User: How does this starting nanobody sit on its target, a Francisella type IV / VI secretion system DotU domain-containing protein?

Target: MWKSKFYSIINDVDNYISTVDTDFYQYVDNLYKEILALQLILVDKNREEGKYSQSHLITFALAAYCDERLNIKAISAGYDYEMLQTRLFKTLEAGKLYYQYLEYLLAQRSQAYVNIYWVYYYLLTHGYKGMYDSDNYFERSLYLRQLKILIIDYTPLKLSIKKTSRIKDKFKRVSFTLFNLVKLASFSCLIGSYIIINYF

Starting nanobody: QVQLQESGGGLVQPGGSLRLSCAASGFTIGSYLMSWVRQAPGEGREWVSTILPGDSTTYYADSVKGRFTIARDNVKNTLYLLMDSLKSDDTAVYYCARFEPSTSAFIYWGQGTQVTVSS

Computed backbone of the complex, before any changes:
Amino acid sequence: MWKSKFYSIINDVDNYISTVDTDFYQYVDNLYKEILALQLILVDKNREEGKYSQSHLITFALAAYCDERLNIKAISAGYDYEMLQTRLFKTLEAGKLYYQYLEYLLAQRSQAYVNIYWVYYYLLTHGYKGMYDSDNYFERSLYLRQLKILIIDYTPLKLSIKKTSRIKDKFKRVSFTLFNLVKLASFSCLIGSYIIINYF
Amino acid sequence: QVQLQESGGGLVQPGGSLRLSCAASGFTIGSYLMSWVRQAPGEGREWVSTILPGDSTTYYADSVKGRFTIARDNVKNTLYLLMDSLKSDDTAVYYCARFEPSTSAFIYWGQGTQVTVSS
Repeated sequence: MWKSKFYSIINDVDNYISTVDTDFYQYVDNLYKEILALQLILVDKNREEGKYSQSHLITFALAAYCDERLNIKAISAGYDYEMLQTRLFKTLEAGKLYYQYLEYLLAQRSQAYVNIYWVYYYLLTHGYKGMYDSDNYFERSLYLRQLKILIIDYTPLKLSIKKTSRIKDKFKRVSFTLFNLVKLASFSCLIGSYIIINYF
Repeated sequence: QVQLQESGGGLVQPGGSLRLSCAASGFTIGSYLMSWVRQAPGEGREWVSTILPGDSTTYYADSVKGRFTIARDNVKNTLYLLMDSLKSDDTAVYYCARFEPSTSAFIYWGQGTQVTVSS
């Protein structure tokens, strides 16, 4: 429900930046409304409000991702771009704030945040940089490693197996060493993506 | 200074209709996500309906779908809740609220208007 809207927004932005422009300003206004609606969905679903709520942390990360993509397009096309981070969150420093929120999240080490760990991990592996560009690959890789460990530790294996018994049988063979094998495999983005896809 | 004031509540029989109003001052109502929230005696607050800024996309709780309509008049800077086919379960204080994206919370509330549905 909220996850499908989250991925839909990402896919839509990624497609938009690679196609011939329509009305850029109208597109950004529509995107603003879609993120605002996602905020409300998450507030209602979790019955949780405020800074550090799942609604706040998830939609902030999404807005930061969208801004990074749209700002590149706006610069190359000469558009005047008012950033989503400013319109929604009254900040110009999402690149820093993304990692400050990530530090907060990692310090919590809470199963309640597993969806947020996944969001922050997904956006980083999907190309989000923020204040860490390509010259800061090592710093970003440390965050990715910590997130991957928490996602794997807090993801119930049974919940994801509804898809196929074939995947469950394969995991059963390694279940005796599951804890160690899952941790060893978590260094691979492919393995982490396979686990998340099959358990969410 | 942001202010919200609800009106239009009252006593009505089951099956009846009411229109609630929420007059806004200190901001342009069409630029914000606005919601109606209700609270029955001894209960927590229950979300009722939402209208998005701009082109007026609307959302409703399942308990009120098809019976209630949220609307906005940008000239009068006023939010409305049109309530039809009222039931005793709709008895509550109805609040108008403005959502603040920067904190992901409803932080501006009116004082509420009482709606009572009884035979």

Advisor: All structures and outcomes here are computed predictions, untested by experiment. Numbering is sequential along each chain, not by an antibody scheme.

The binder's Leu33, Thr50, Pro53, Phe99 and Phe106 cover a hydrophobic helical patch formed by target Leu36, Leu40 and Val43. In CDR3, Pro101, Ser102 and Ser104 make hydrogen bonds around target Gln39, His56 and Leu88. Binder Asp55 and Glu100 form salt bridges with target Lys33 and Lys90, respectively.

User: What happens in the first step, Gly54Ala with Asp55Lys?

Advisor: Computed binding goes down sharply. In CDR2, Gly54 only grazes target Lys33, while Asp55 pairs with its charge. The variant has no reliable pose. Repulsion between lysines is plausible, though the two mutations are not separated.

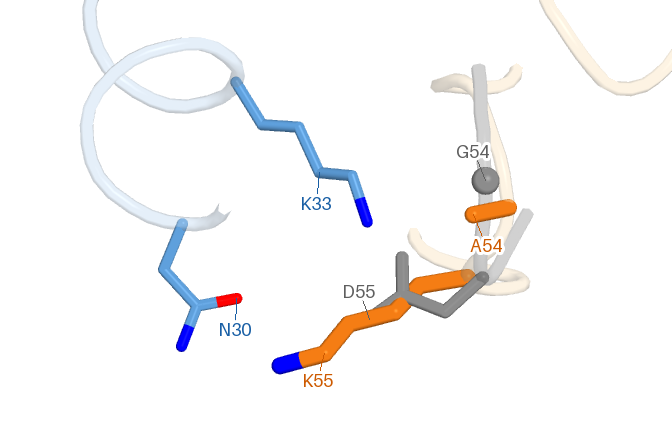
Asp55Lys and Gly54Ala near target Asn30 and Lys33, with old side chains gray, new ones orange and target residues blue. Here and below, any dashes link polar atoms that lie close in one sampled model; a bond that most other predictions lack is treated as absent in the text.

User: What about Phe99Ser and Ser104Lys?

Advisor: The calculation strongly disfavors them and finds no dependable pose. Phe99 originally rests against target Leu36, Gln39 and Val43, and Ser104 hydrogen-bonds to target Gln39 and His56. The pair probably removes hydrophobic cover while crowding a small polar site.

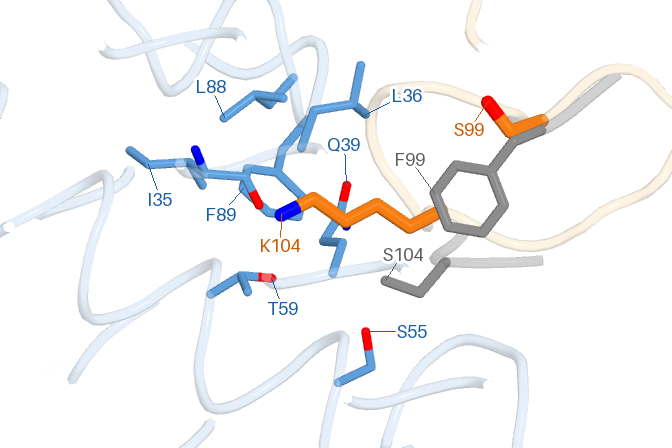
Ser104Lys and Phe99Ser, overlaid on the earlier pose, near target Leu36, Gln39 and Ser55.

User: And Leu33Arg with Ser102Gly?

Advisor: This variant is predicted to bind far more weakly, and its placement is uncertain. Leu33 in CDR1 meets target Leu36 and Leu40, likely poor company for a charge. Glycine may also loosen the backbone through which Ser102 bonds to target Leu88.

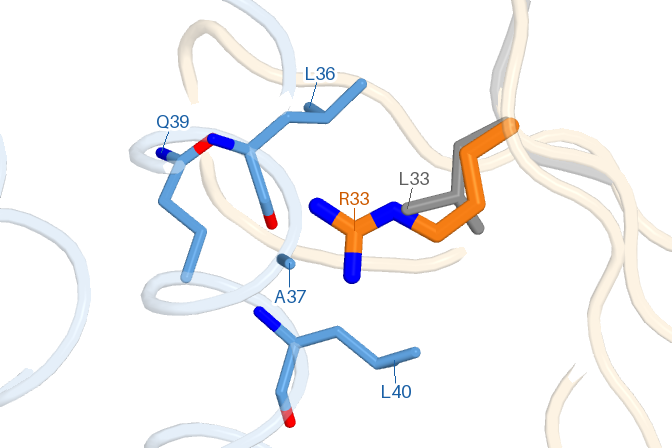
Leu33Arg, overlaid on the earlier pose, near target Leu36 and Leu40.

User: How do Leu52Ala, Pro53Ala, Glu100Tyr and Ser104Arg fare?

Advisor: They are predicted to impair binding severely. The alanines trim CDR2 beside target Lys33 and Leu36, tyrosine removes the charge facing target Lys90, and arginine replaces a compact hydrogen-bonding side chain. No clear pose emerges, and the blame cannot be divided.

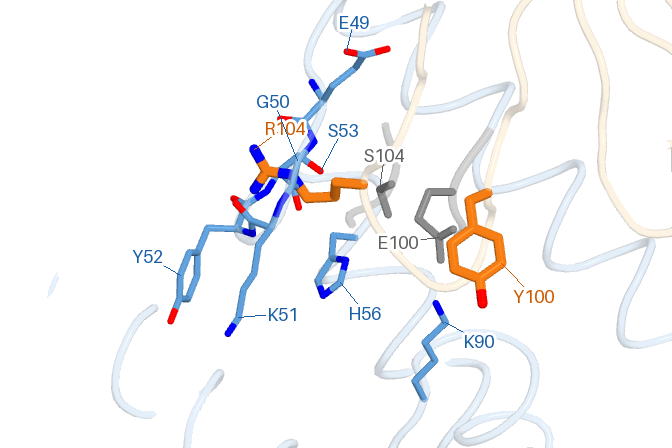
Ser104Arg and Glu100Tyr, overlaid on the earlier pose, near target His56 and Lys90.

User: What of Phe99Arg, Glu100Val, Pro101Ser and Ser104Tyr?

Advisor: Computed binding falls steeply, so the start remains the running best. These CDR3 positions normally engage target Leu36, Gln39, His56 and Lys90. Changing their charge, size and rigidity together may explain why the variant cannot be placed with confidence.

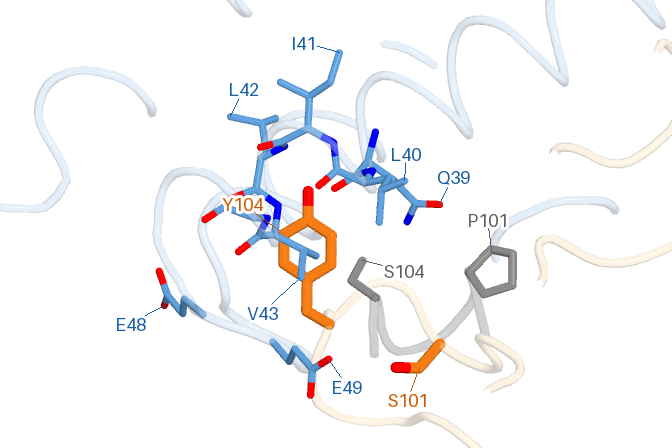
Ser104Tyr and Pro101Ser, overlaid on the earlier pose, near target Gln39, Val43 and Glu49.

User: And Phe99Leu with Thr103Leu?

Advisor: The pair is predicted to improve binding and becomes the running best. Leu99 only brushes target Leu36 and Gln39, and Leu103 loses threonine's backbone hydrogen bond to target Gly50. Elsewhere, binder Trp47, Tyr59 and Phe106 gain contact with target Leu40, Ala37 and Val43, respectively. The benefit may therefore come from the nanobody settling differently against the helix.

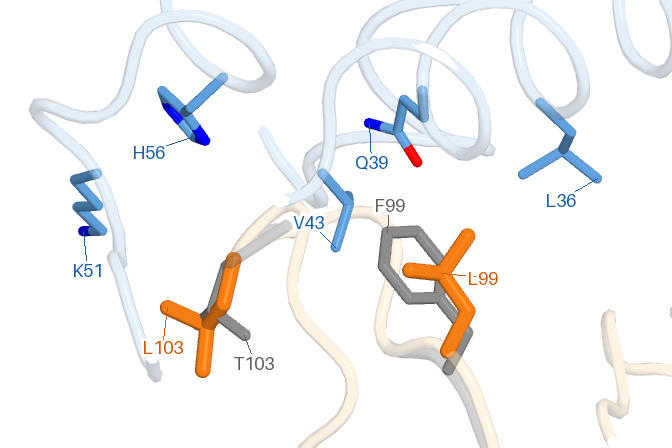
Phe99Leu and Thr103Leu near target Leu36, Gln39 and His56.

User: What do Leu52Gln and Ser104Asn do to that design?

Advisor: They are predicted to weaken binding greatly, leaving no trustworthy pose. In the running best, Leu52 lies against target Lys33, and Ser104 nestles among target Gln39, Ser55 and His56. Asparagine can also hydrogen-bond but may be too large there, and the glutamine could contribute too.

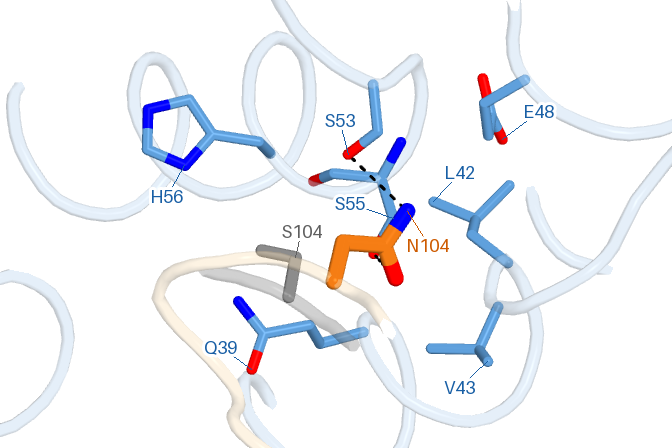
Ser104Asn near target Gln39, Ser55 and His56.

User: How about Pro101Val and Ser102Leu?

Advisor: The calculation heavily disfavors them. The original residues touch target Leu36, Leu88, Phe89 and Lys90, and their backbone bonds to target Gln39, His56 and Leu88. The new contacts are unresolved, but losing proline's constraint and adding bulk could distort this stretch.

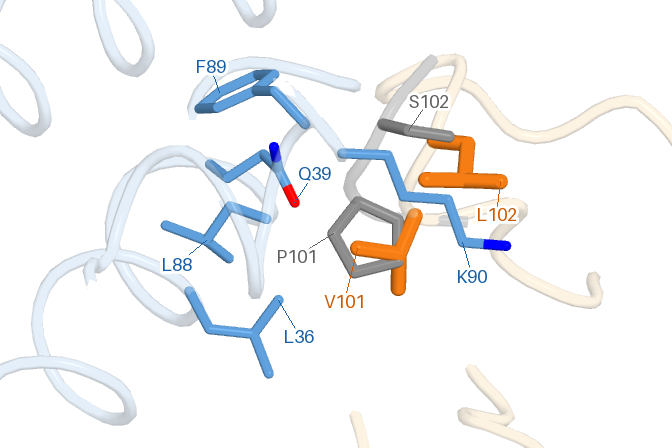
Ser102Leu and Pro101Val near target Leu36, Leu88 and Phe89.

User: What follows from Leu103Val and Ser104Arg?

Advisor: Computed binding drops a long way, with no settled pose. Leu103 hardly engages the target, whereas Ser104 bonds to target Gln39 and the His56 backbone, so the long arginine is the likelier cause.

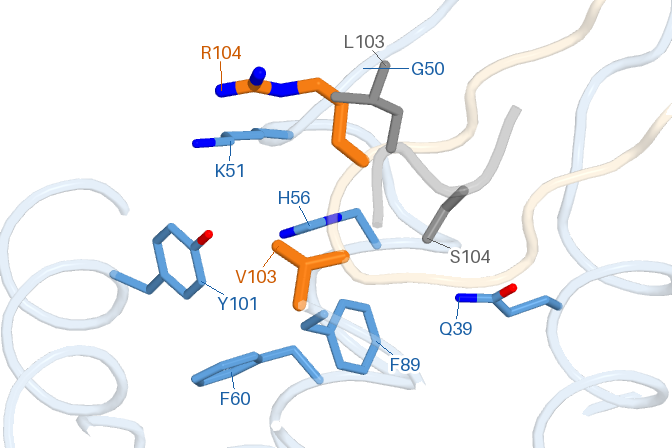
Ser104Arg and Leu103Val, overlaid on the earlier pose, near target Gln39, Lys51 and His56.

User: And Leu103Gly with Ser104Val?

Advisor: This design is predicted to bind much more weakly, and its position is unclear. Valine lacks the hydroxyl that serine offers target Gln39, while glycine may make the loop too flexible.

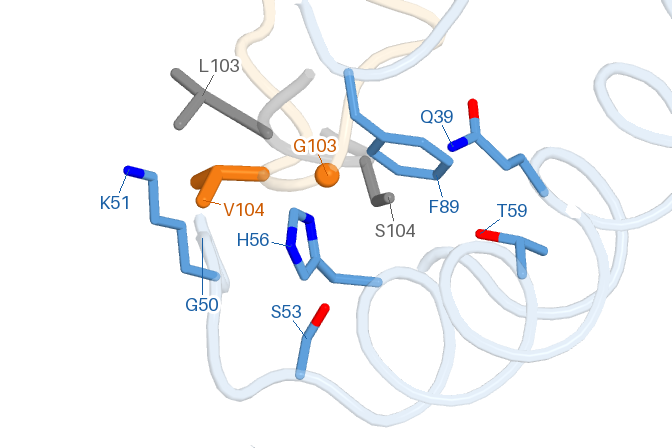
Ser104Val and Leu103Gly, overlaid on the earlier pose, near target Gln39, Gly50 and His56.

User: What about Leu33Phe, Pro53Trp, Gly54Glu and Pro101Tyr?

Advisor: They are strongly disfavored by the calculation, which gives no credible arrangement. Pro53 and Gly54 have no consistent target contact in the running best, but Leu33 and Pro101 both meet target Leu36. Aromatic rings may overfill that space.

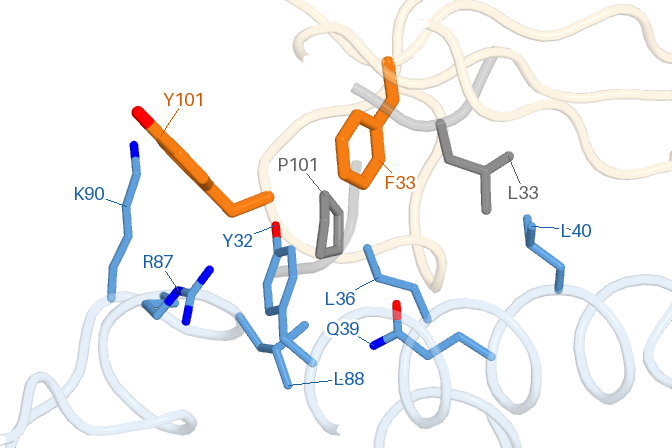
Pro101Tyr and Leu33Phe near target Tyr32, Leu36 and Leu88.

User: How do Leu99Tyr, Glu100Asp, Ser102Ala and Leu103Thr compare?

Advisor: Together they are predicted to impair binding greatly, and the pose is doubtful. Leu99 and Leu103 have little contact to lose. Aspartate may reach target Lys90 less easily, and alanine removes a hydroxyl near target Phe89, but neither effect is isolated.

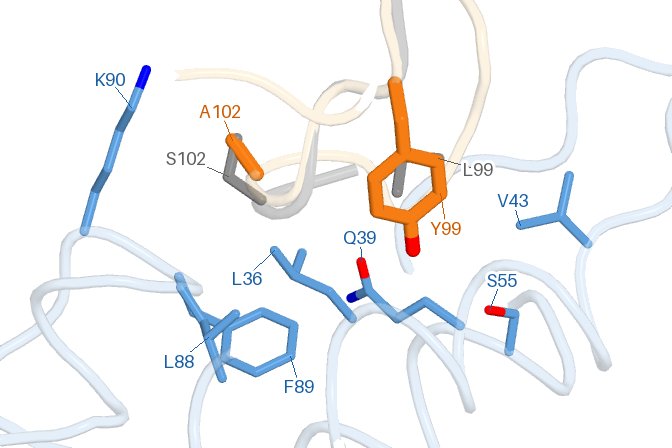
Ser102Ala and Leu99Tyr, overlaid on the earlier pose, near target Gln39, Phe89 and Lys90.

User: And Ile29Val with Tyr59Ile?

Advisor: Computed binding goes up, making this the running best. Position 29 in CDR1 has no lasting target contact either way. In CDR2, Tyr59 lies on target Ala37 and Leu40, whereas Ile59 meets Leu36 and Ala37. Framework Trp47 gains target Ile41, while binder Asp55 loses its salt bridge. Better hydrophobic fit may outweigh that loss.

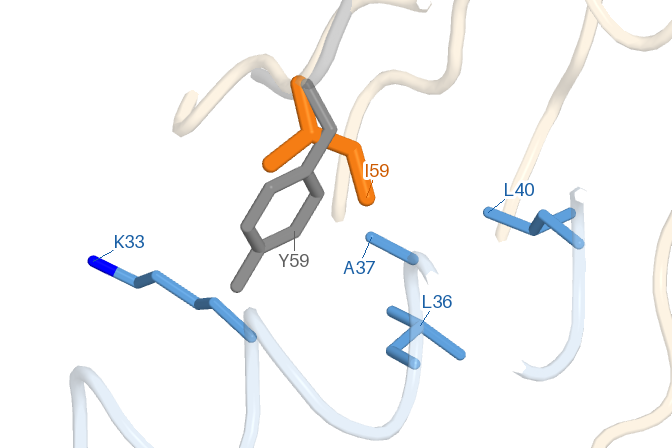
Tyr59Ile near target Leu36, Ala37 and Leu40, with the old binder overlaid on the new pose.

User: What happens with Ser56Thr and Ile59Tyr?

Advisor: They are predicted to weaken binding, so the running best stands. Tyr59 regains target Leu40 and bonds to the backbone of target Lys33. Binder Asp55 recovers its salt bridge, Trp47 loses target Ile41, and position 56 makes no persistent contact. These changes do not clearly explain the decline.

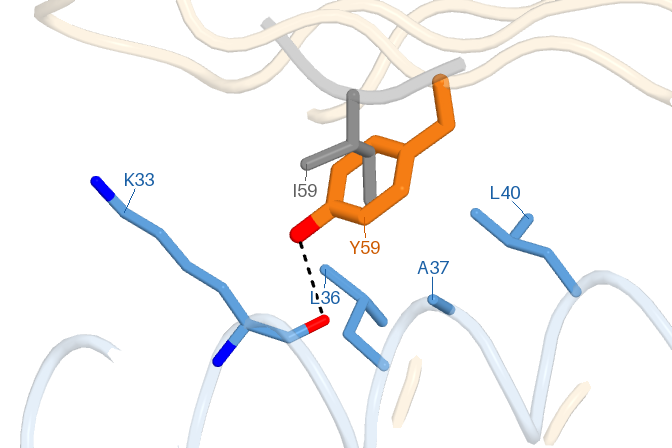
Ile59Tyr near target Lys33, Ala37 and Leu40.

User: And Pro53Ala, Ser56Thr, Ile59Tyr and Leu99Tyr together?

Advisor: This combination is predicted to strengthen binding and becomes the running best. Tyr99 keeps leucine's contact with target Leu40 and adds packing and a hydrogen bond to target Gln39. Binder Tyr59 and Asp55 again engage target Lys33, while Trp47 loses target Ile41 and Phe106 loses target Leu40.

Only Pro53Ala and Leu99Tyr distinguish this from the previous step. Since Ala53 has no steady partner, Tyr99 is the likelier contributor, its ring and hydroxyl suiting a partly polar surface.

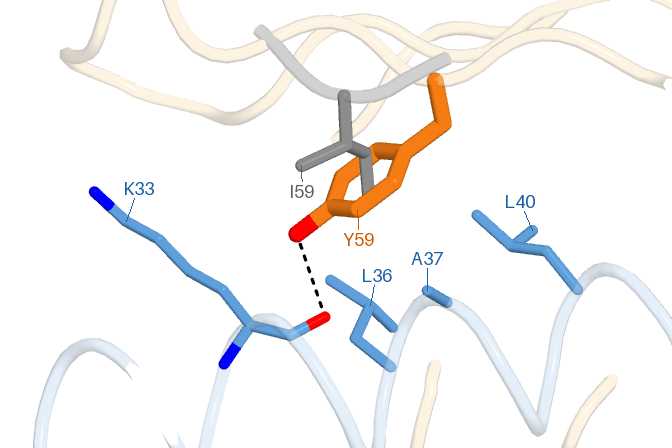
Ile59Tyr beside target Lys33, Leu36, Ala37 and Leu40.

User: What do Glu100Gln and Pro101Gln do?

Advisor: Computed binding goes down sharply. Gln100 only skims target Lys90, without the salt bridge. Gln101 keeps the backbone bond to target Gln39 and gains a hydrogen bond to target Tyr32, but loses proline's packing against target Leu36 and Leu88. The new bond apparently cannot repay those losses.

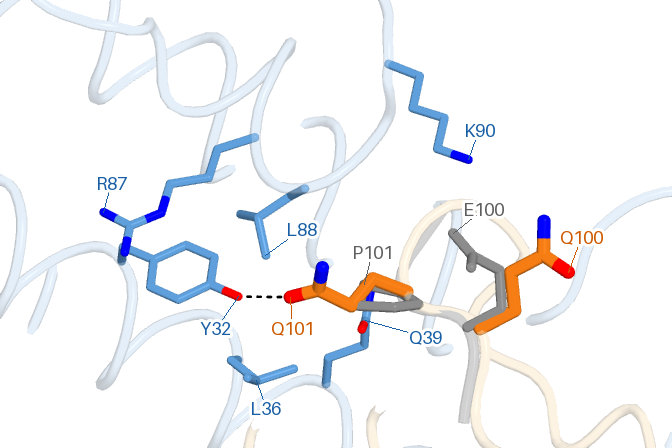
Pro101Gln and Glu100Gln near target Tyr32, Leu88 and Lys90.

User: How about Leu33Tyr, Asp55Gly, Thr57Val and Glu100Ile?

Advisor: The variant is predicted to bind far more weakly, with no convincing pose. It removes the acids facing target Lys33 and Lys90, along with the Thr57 hydroxyl that bonds to target Lys33, and adds bulk beside target Leu36. Losing these polar partners probably contributes.

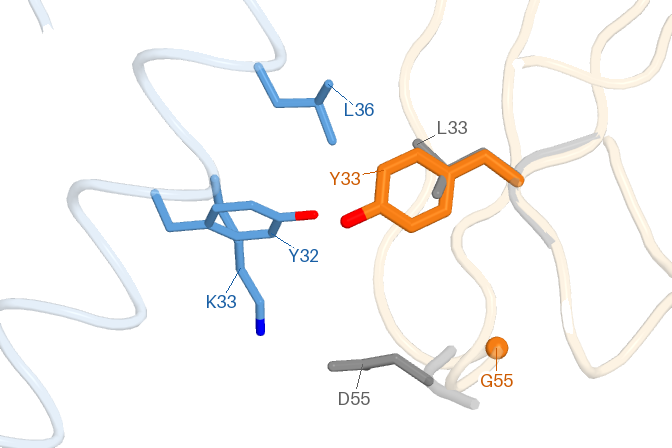
Leu33Tyr and Asp55Gly, overlaid on the earlier pose, near target Tyr32, Lys33 and Leu36.

User: Which design is best overall?

Advisor: The design carrying Ile29Val, Pro53Ala, Ser56Thr, Phe99Tyr and Thr103Leu is predicted to bind much more tightly than the start, with a confidently modelled interface.

Final nanobody: QVQLQESGGGLVQPGGSLRLSCAASGFTVGSYLMSWVRQAPGEGREWVSTILAGDTTTYYADSVKGRFTIARDNVKNTLYLLMDSLKSDDTAVYYCARYEPSLSAFIYWGQGTQVTVSS

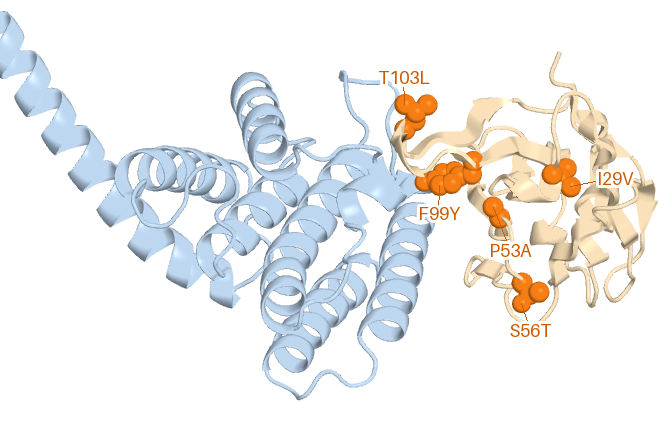
The final complex, with the target pale blue, the binder pale orange and side chains that differ from the start as orange spheres.

User: What does this target want from a binder?

Advisor: The predictions favor hydrophobic cover over target Leu36, Ala37, Leu40 and Val43, supplied by binder Leu33, Trp47, Thr50, Tyr59 and Phe106. Tyrosine at 99 adds both packing and a hydrogen bond to target Gln39, while position 59 accepts isoleucine or tyrosine depending on the other mutations.

Around that patch, they favor acidic side chains at binder 55 and 100 facing target Lys33 and Lys90, with Leu52 and Thr57 also meeting target Lys33. CDR3 does best with rigid Pro101 and small, polar Ser102 and Ser104 against target Gln39, His56 and Leu88.

They disfavor designs that enlarge binder Leu33, remove those acids or replace any of Pro101, Ser102 and Ser104. Every step combines mutations, so these preferences for individual positions remain inferences.